The target is a HIRAN domain-containing protein from Gammaproteobacteria.

Target sequence: MLLQESPLAGYQYHRAPGIWQFLQIGETLRLRREPANRYDRNAISVWFKNEHLGYVPRSENRTLAQMMDRGELLEGRIVRLLEDDNPWRRIRFSVFLST

Starting antibody Fv, with the heavy and light chains each numbered sequentially: VH: QVQLQQSGAELVKPGASVKLSCKASGYTFTGYIMYWVKQRPGQGLEWIGEIYPFPGKTNFNEKFKSKATLTVDKSSSTAYMQLSSLTSEDSAVYYCTRRGRTDYWGQGTLVTVSA VL: DIQMTQSPASLSVSVGETVTITCRASENIDNFLAWYQQKQGKSPQLLVYAASRLGDGVPSRFSGSGSGTQYSLKINSLQSEDFGSYYCQHMYEYPYTFGGGTKLEIK

Predicted complex (target, then binder):
């Protein structure tokens, strides 16, 4: 079940720029809950294979974090890749409830 | 069209420093990682390190961490590499290259360290 | 550091032959691998990325394959413009090391 579509937060601070050429639309993304994150207790990191790409945006993560904390299985999928000047526009991904 | 124009050849003495430049055009400079590669004459390629033009974050091959300093000037879309305490081992061609869906390479800068 | 062992170091071949160049990584690099061609006096140019995907404008006689620690570049029906040096590079983790190179010469 599709839950939301979000831009990737923190693109330029993590591994996505270094592995840009390896990303493709339709690729599965792993979501990892970070309840001990000192900057955001609702943090959810976004991963391609073992590469940390960034985060679900802080403004959009509260409901997803609560679902994951209850044991709901969430996964992501790349839905847009764009070589845009604005790093917030470079990657969009959907979040699904795995049922 | 994307271009990386590197500064001209350098002839320098041992113990000196040199600052190489790589001027970017044809794309948004702050949107892509710039990395630097060393090639000694007749030899292979070595990855020196990289810089994110924004926010200025760098990552280095440990071999070069005390040798090379990477900076950028965002207003001129120019990346710089300073090489310090030069020895004959630093005599090489140095390339800048932009990371993205397609790699783009500068033409290389020859540095010759000669007593 | 991940070591990239490239072989052969040099190869003398004729136009029309098929060439295979290999790279072995000391650890799994999960297809985070590129192949470059460097002609004499020129900058390197991308041939293959993500182990098996051809760069834009690269002739189909080039192909990349492999997974894990073992990777290959194949050149079918070698052309005169294919002579030069070839390098693999991994981008799995820092530092992004290159293979030692393969010099491809006319027999």
């Amino acid at each position: 079940m599709l839950l939301q579509e979000s831009p990737l937060a923190g693109y330029q601070y993590h591994r996505a720029p270094g592995i840009w050429q390896f990303l493709q639309i339709g690729e599965t993304l792993r979501l990892r809950r970070e309840p001990a994150n000192r900057y955001d207790r609702n943090a959810i990191s976004v991963w391609f294979k073992n590469e940390h790409l960034g985060y679900v945006p802080r403004s959009e993560n509260r409901t997803l974090a609560q679902m994951m904390d209850r044991g709901e299985l969430l996964e992501g999928r790349i839905v847009r890749l764009l070589e845009d000047d604005n790093p917030w526009r470079r990657i969009r991904f959907s979040v699904f409830l795995s049922t | 069209q994307v271009q990386l124009q590197q500064s001209g050849a350098e002839l320098v003495k041992p113990g000196a420093s040199v600052k190489l430049s790589c001027k970017a055009s044809g794309y948004t400079f702050t949107g892509y990682i710039m990395y630097w590669v060393k090639q000694r004459p007749g030899q292979g390629l070595e990855w020196i390190g990289e810089i994110y033009p924004f926010p200025g974050k760098t990552n280095f091959n440990e071999k070069f961490k005390s040798k090379a300093t990477l900076t950028v000037d965002k207003s001129s879309s120019t990346a710089y590499m300073q090489l310090s305490s030069l020895t004959s081992e630093d005599s090489a061609v140095y390339y800048c290259t932009r990371r993205g869906r397609t790699d783009y390479w500068g033409q290389g800068t020859l540095v010759t360290v000669s007593a | 550091d991940i070591q990239m062992t490239q072989s052969p170091a040099s190869l003398s071949v004729s136009v029309g032959e098929t060439v295979t160049i290999t790279c072995r990584a000391s650890e799994n690099i999960d297809n985070f691998l590129a192949w470059y061609q460097q002609k004499q006096g020129k900058s390197p140019q991308l041939l293959v990325y993500a182990a098996s995907r051809l760069g834009d404008g690269v002739p189909s006689r080039f192909s990349g394959s492999g997974s894990g620690t073992q990777y290959s570049l194949k050149i079918n029906s070698l052309q005169s413009e294919d002579f030069g040096s070839y390098y693999c590079q991994h981008m799995y983790e820092y530092p992004y090391t290159f293979g030692g190179g393969t010099k491809l010469e006319i027999k």

All structures here are modeled, and every binding outcome is predicted from them rather than measured.

Does heavy-chain G31D strengthen the antibody's predicted hold on the target? No, it weakens it. Gly31, in CDR-H1, hydrogen-bonds through its backbone to target Arg90. The variant cannot be placed reliably, so its contacts are unknown, but the added negative charge may be unwelcome near target Asp84 and Asp85.

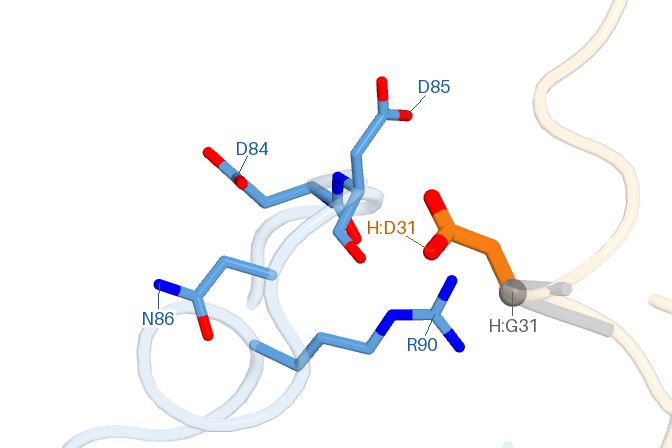
Heavy-chain G31D is laid onto the earlier pose near target Asp84, Asp85 and Arg90, with the old side chain gray, the new one orange and target residues blue. The close-ups each come from a single predicted structure, whose polar contacts are dashed; the text goes by what most predictions agree on, which may be fewer bonds.

Is heavy-chain R101I expected to strengthen, weaken or preserve binding? It weakens it, by this estimate. Arg101, in CDR-H3, rests against target Trp20 and makes a backbone hydrogen bond to target Glu83. The variant has no dependable pose, though a short, branched, neutral side chain plausibly suits this acidic neighborhood less well than a long, positive one.

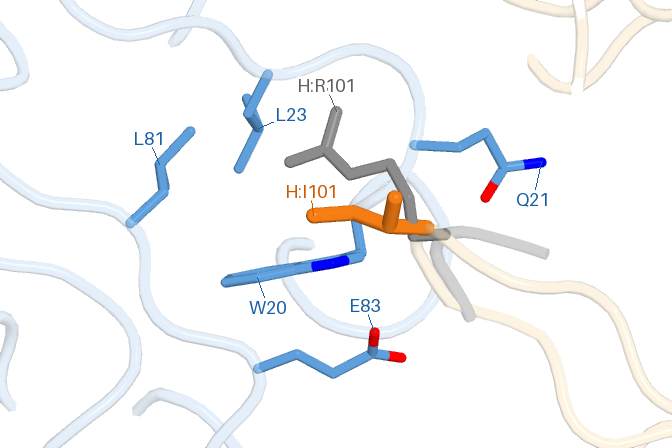
Heavy-chain R101I is shown with target Trp20, Gln21 and Glu83.

Is predicted binding weaker or stronger with light-chain M91Y and Y92W? Weaker. In CDR-L3, Met91 lies against target Phe22, while Tyr92 only grazes target Arg15, Asn50 and Glu51. Larger rings may crowd this region, but the modeled pose is too uncertain to tell, and neither replacement can be singled out.

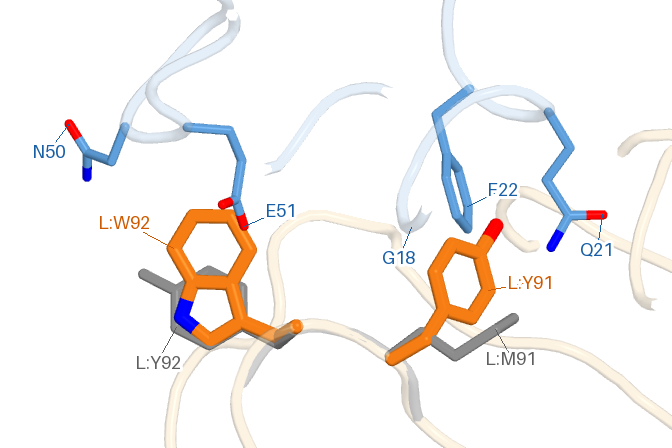
Light-chain M91Y and Y92W are laid onto the earlier pose near target Phe22, Asn50 and Glu51.

Is the antibody predicted to bind better with heavy-chain G31I? Yes, better. Glycine's backbone hydrogen bond to target Arg90 gives way to contact between Ile31 and target Asp85. Isoleucine probably helps by covering surface that glycine leaves bare, without bringing a charge to this acidic loop. The replacement is carried forward.

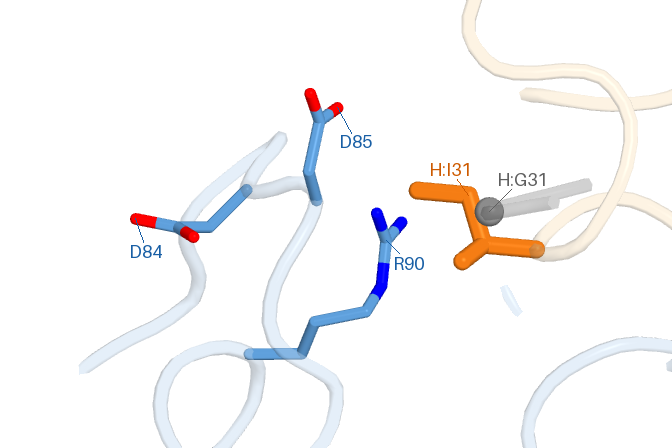
Heavy-chain G31I is shown with target Asp84, Asp85 and Arg90.

Is the variant with heavy-chain Y32W and light-chain Y49L expected to bind more tightly than the best design so far? Yes, more tightly. In CDR-H1, Tyr32 hydrogen-bonds to target Glu83, whereas Trp32 lies against both Glu83 and target Trp20. In the light-chain framework, Leu49 keeps the contact tyrosine makes with target Gln21. Light-chain Arg53 gains a hydrogen bond to the Gln21 backbone, and heavy-chain Tyr52 loses one to the backbone of target His14.

The broader tryptophan ring may repay its lost hydrogen bond with closer packing, but the credit belongs to the pair. Both replacements are kept.

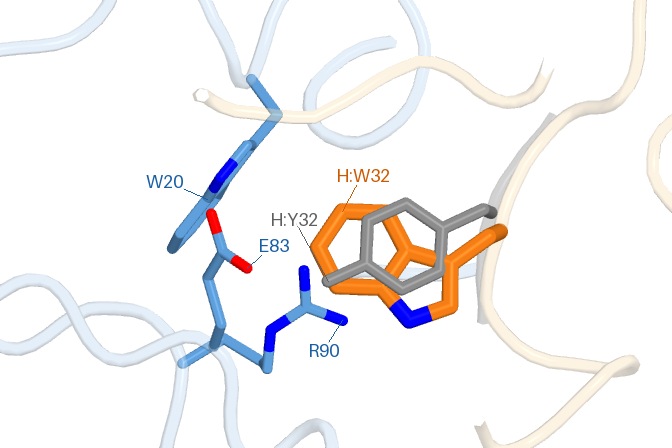
Heavy-chain Y32W is shown with target Trp20, Glu83 and Arg90.

Is the heavy-chain I33L variant a stronger predicted binder than the best design so far? No, about equivalent. Either side chain at this CDR-H1 position touches target Pro17, and a hydrogen bond to the backbone of target Gly18 passes from heavy-chain Arg99 to heavy-chain Tyr35. The similarly sized hydrophobic residues seem interchangeable here, and Ile33 stays.

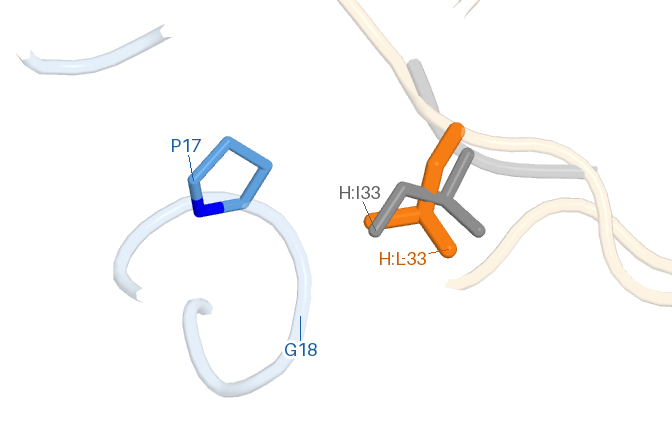
Heavy-chain I33L is shown with target Pro17 and Gly18.

Do heavy-chain W32E and G100Y strengthen the modeled hold on the target? No, it becomes far weaker. Glu32 forms a salt bridge with target Arg90 but gives up tryptophan's contacts with target Trp20 and Glu83. Tyr100, in CDR-H3, now meets those residues, where glycine only brushes target Trp20 and Gln21. Heavy-chain Arg99 also loses its hydrogen bond to the target Gly18 backbone.

Placing an acid near Glu83 could be costly, as could losing glycine's flexibility. Whichever matters more, the new salt bridge does not compensate.

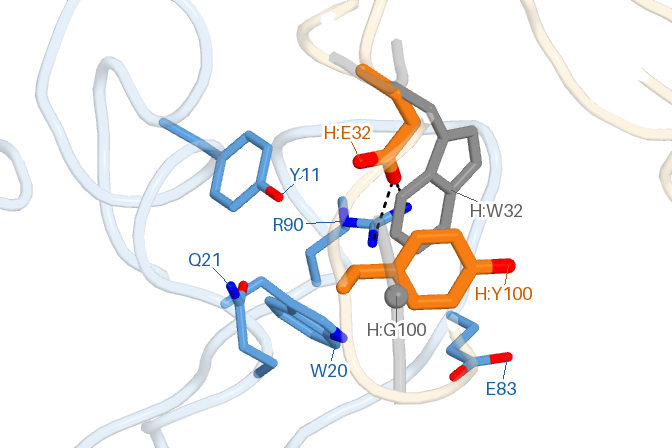
Heavy-chain W32E and G100Y are shown with target Trp20, Glu83 and Arg90.

Would light-chain R53W and M91I be expected to strengthen, weaken or preserve binding? They weaken it, by this estimate. Arg53, in CDR-L2, hydrogen-bonds to target Gln24 and the target Gln21 backbone. Trp53 rests against Gln24 and target Phe22 but makes neither bond. Ile91 keeps methionine's contact with Phe22, and heavy-chain Arg101 gains contact with Gln21. The missing hydrogen bonds are a likely cost, although the branched isoleucine may also contribute.

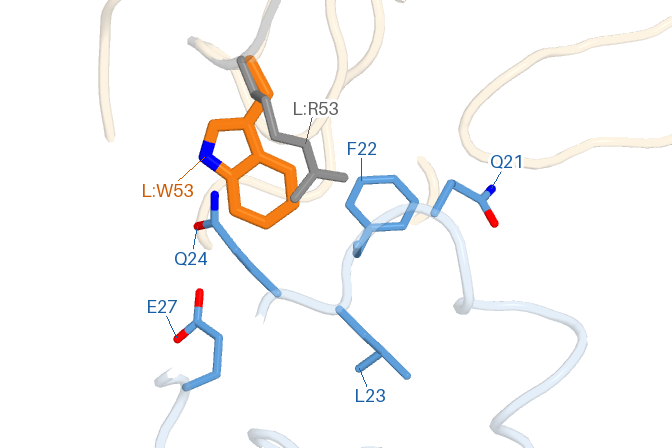
Light-chain R53W is shown with target Gln21, Phe22 and Gln24.

Weaker or stronger in the model: the antibody with heavy-chain P55W and R101K? Stronger. In the best design so far, Pro55 in CDR-H2 has no consistent target contact, and Arg101 only skims target Trp20, Leu23, Leu81 and Glu83. Trp55 reaches target Tyr13, while Lys101 hydrogen-bonds to the Leu23 backbone, lies against Glu83 and bonds to it through its own backbone.

Heavy-chain Ile33 gains contact with target Gly18, and heavy-chain Tyr52 bonds to the target Gln12 backbone. Meanwhile, heavy-chain Ile31 leaves target Asp85, heavy-chain Arg99 loses its Gly18 bond, and light-chain Phe32 leaves target Ile19. New aromatic packing and a slimmer positive side chain could both help. The replacements go forward together.

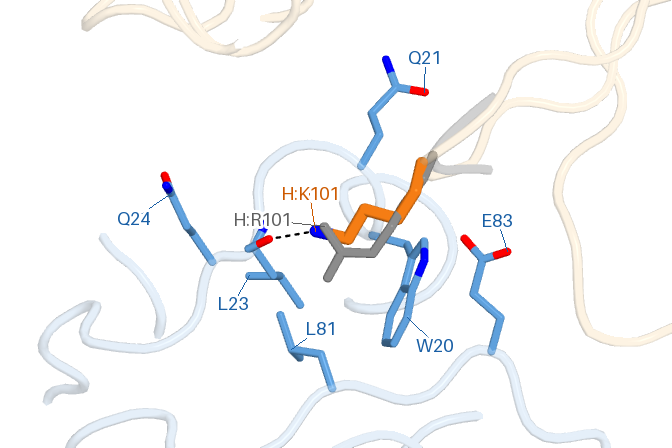
Heavy-chain R101K is shown with target Trp20, Leu23 and Glu83.

Does heavy-chain I33Y make the antibody a better binder in the prediction? No, about the same. Tyr33 keeps isoleucine's contacts with target Pro17 and Gly18 and adds a hydrogen bond to target Arg15. That bond may merely replace one with water, leaving little net benefit. Ile33 is retained.

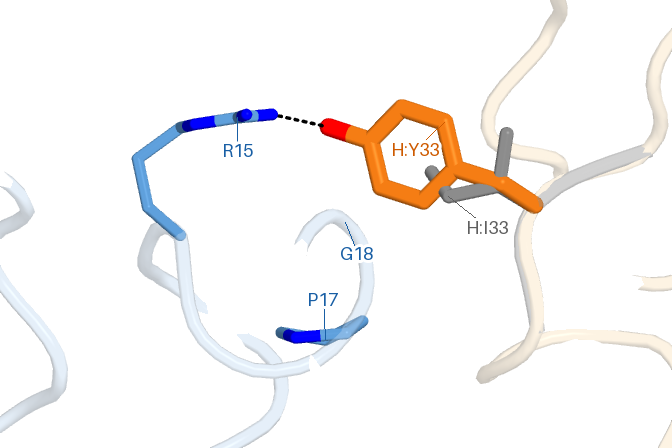
Heavy-chain I33Y is shown with target Arg15, Pro17 and Gly18.

Is the heavy-chain I31L variant predicted to bind more tightly than the best design so far? No, about as tightly. Ile31 now sits against target Arg90, whereas Leu31 meets target Asp85 and Pro87, and light-chain Met91 loses contact with target Gln21. The position seems to accept a medium aliphatic side chain without demanding a particular partner. Ile31 stays.

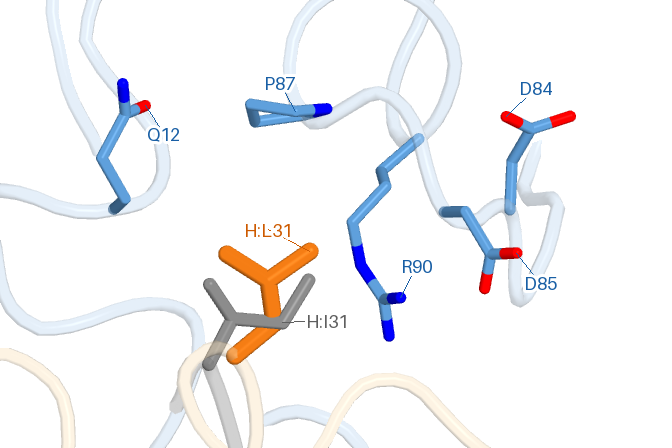
Heavy-chain I31L is shown with target Asp85, Pro87 and Arg90.

Is the heavy-chain D103S variant expected to be a stronger binder than the best design so far? No, weaker. Neither residue at this CDR-H3 position touches the target consistently in this comparison. Yet heavy-chain Lys101 loses its backbone hydrogen bond to target Glu83, and light-chain Met91 loses contact with target Gln21. Aspartate may therefore act indirectly, holding the loop in a useful shape.

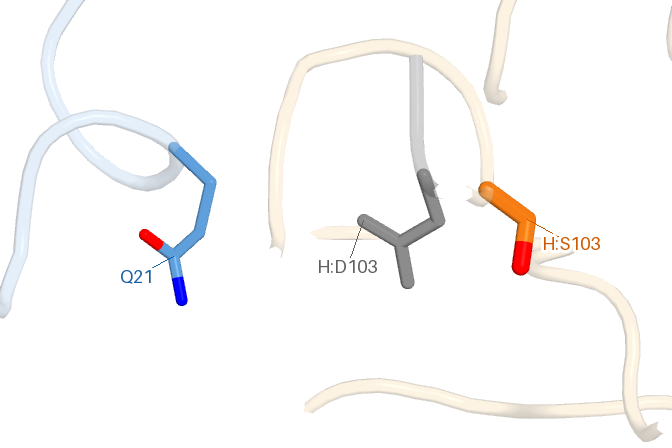
Heavy-chain D103S is shown with target Gln21.

Does light-chain D30W strengthen the computed hold on the target? No, binding gets far weaker. Asp30, in CDR-L1, nestles against target Lys49 with a salt bridge and a backbone hydrogen bond. Trp30 keeps only the backbone bond.

Elsewhere, heavy-chain Ile31, light-chain Phe32 and light-chain Leu49 gain contacts, while heavy-chain Ile33, Tyr52 and Phe54 lose their links to target Gly18, Gln12 and Tyr13, respectively. The lost charge pairing is the likeliest cause, perhaps compounded by the bulky ring shifting the interface.

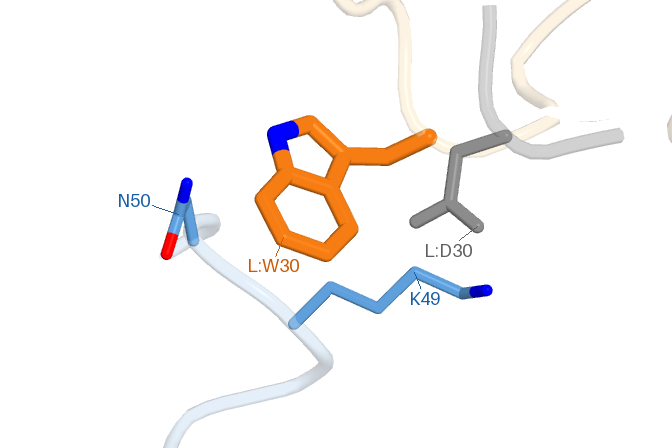
Light-chain D30W is shown with target Lys49 and Asn50.

What is the best estimate for heavy-chain R99K: does it strengthen, weaken or preserve binding? It is predicted to strengthen it. Arginine and lysine both lie against target Gln21 from this CDR-H3 position, and both are positive, so the contacts do not explain the gain. Lys99 joins the best design so far.

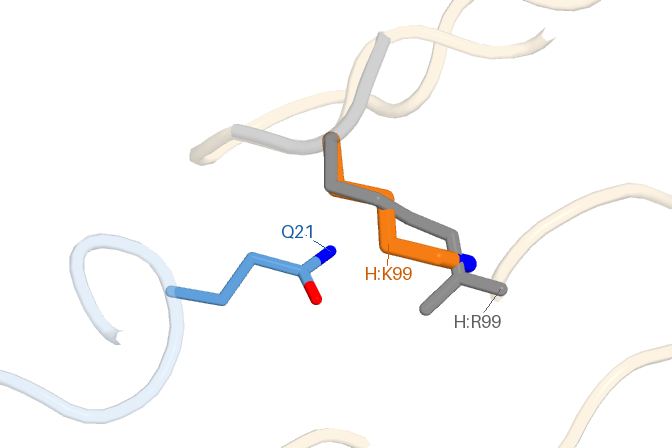
Heavy-chain R99K is shown with target Gln21.

Weaker or stronger, as predicted: the antibody with heavy-chain I31F and light-chain Y92W? Weaker. Ile31 by now makes only glancing contacts, whereas Phe31 meets target Gln12 and Pro87 and forms a backbone hydrogen bond to target Arg90. Heavy-chain Arg98 also gains a salt bridge with target Glu83. Light-chain residue 92 remains at the fringe, near target Asn50.

These added contacts do not account for the decline. Y92W appears in an earlier unfavorable pair too, which casts suspicion on it without isolating its effect.

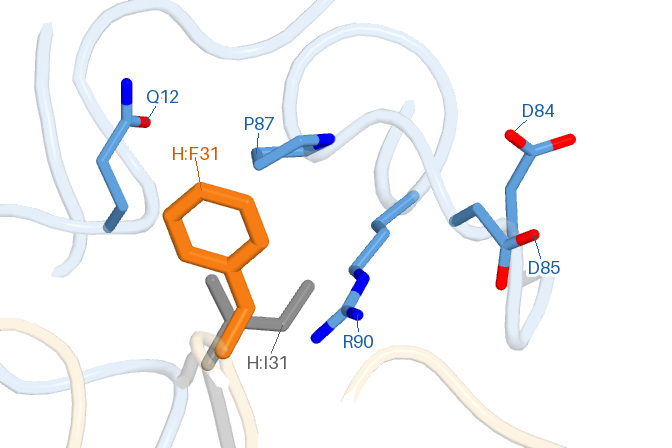
Heavy-chain I31F is shown with target Gln12, Pro87 and Arg90.

Is the antibody expected to bind better with heavy-chain K101I? No, far worse. Ile101 preserves the backbone hydrogen bond to target Glu83 but loses lysine's close contact with that residue, and heavy-chain Tyr52 no longer rests against target Gln12. Isoleucine has now fared worse than both arginine and lysine here, suggesting that length, positive charge or both matter beyond the backbone bond.

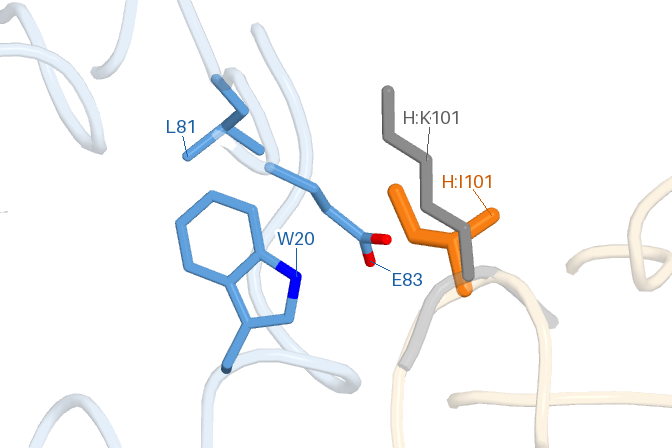
Heavy-chain K101I is shown with target Trp20, Leu81 and Glu83.

The best design overall carries heavy-chain G31I, Y32W, P55W, R99K and R101K, plus light-chain Y49L. It is predicted to bind far better than the starting antibody, with a confidently modeled interface.

Final sequence: VH: QVQLQQSGAELVKPGASVKLSCKASGYTFTIWIMYWVKQRPGQGLEWIGEIYPFWGKTNFNEKFKSKATLTVDKSSSTAYMQLSSLTSEDSAVYYCTRKGKTDYWGQGTLVTVSA VL: DIQMTQSPASLSVSVGETVTITCRASENIDNFLAWYQQKQGKSPQLLVLAASRLGDGVPSRFSGSGSGTQYSLKINSLQSEDFGSYYCQHMYEYPYTFGGGTKLEIK

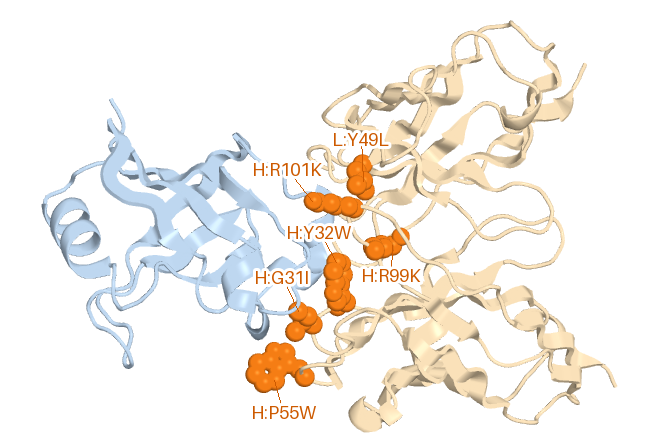
The final complex has the target in pale blue, the antibody in pale orange and the side chains that differ from the start as orange spheres.

For this target, the predictions most clearly favor a long, positive side chain at heavy-chain 101, beside target Glu83, and aspartate at light-chain 30, opposite target Lys49. They also favor lysine at heavy-chain 99 and aspartate at heavy-chain 103, both contacting target Gln21 in the final model. Heavy-chain 31 prefers isoleucine or leucine, while heavy-chain 33 accepts isoleucine, leucine or tyrosine over target Pro17.

Paired replacements give less direct support to tryptophan at heavy-chain 32, against target Trp20, Glu83 and Arg90, and at heavy-chain 55, against target Tyr13. The same holds for light-chain Leu49 beside target Gln21, Arg53 bonding to Gln21 and Gln24, and Met91 against Phe22. Heavy-chain Thr28, Tyr52 and Phe54 and light-chain Phe32, Tyr94 and Tyr96 also carry the modeled interface, but alternatives there are untested.

The predictions argue against aspartate at heavy-chain 31, isoleucine at heavy-chain 101, serine at heavy-chain 103 and tryptophan at light-chain 30. More tentatively, they disfavor an acid at heavy-chain 32 and bulkier rings at heavy-chain 100 or light-chain 91 and 92. An extra hydrogen bond or salt bridge alone does not ensure better predicted binding.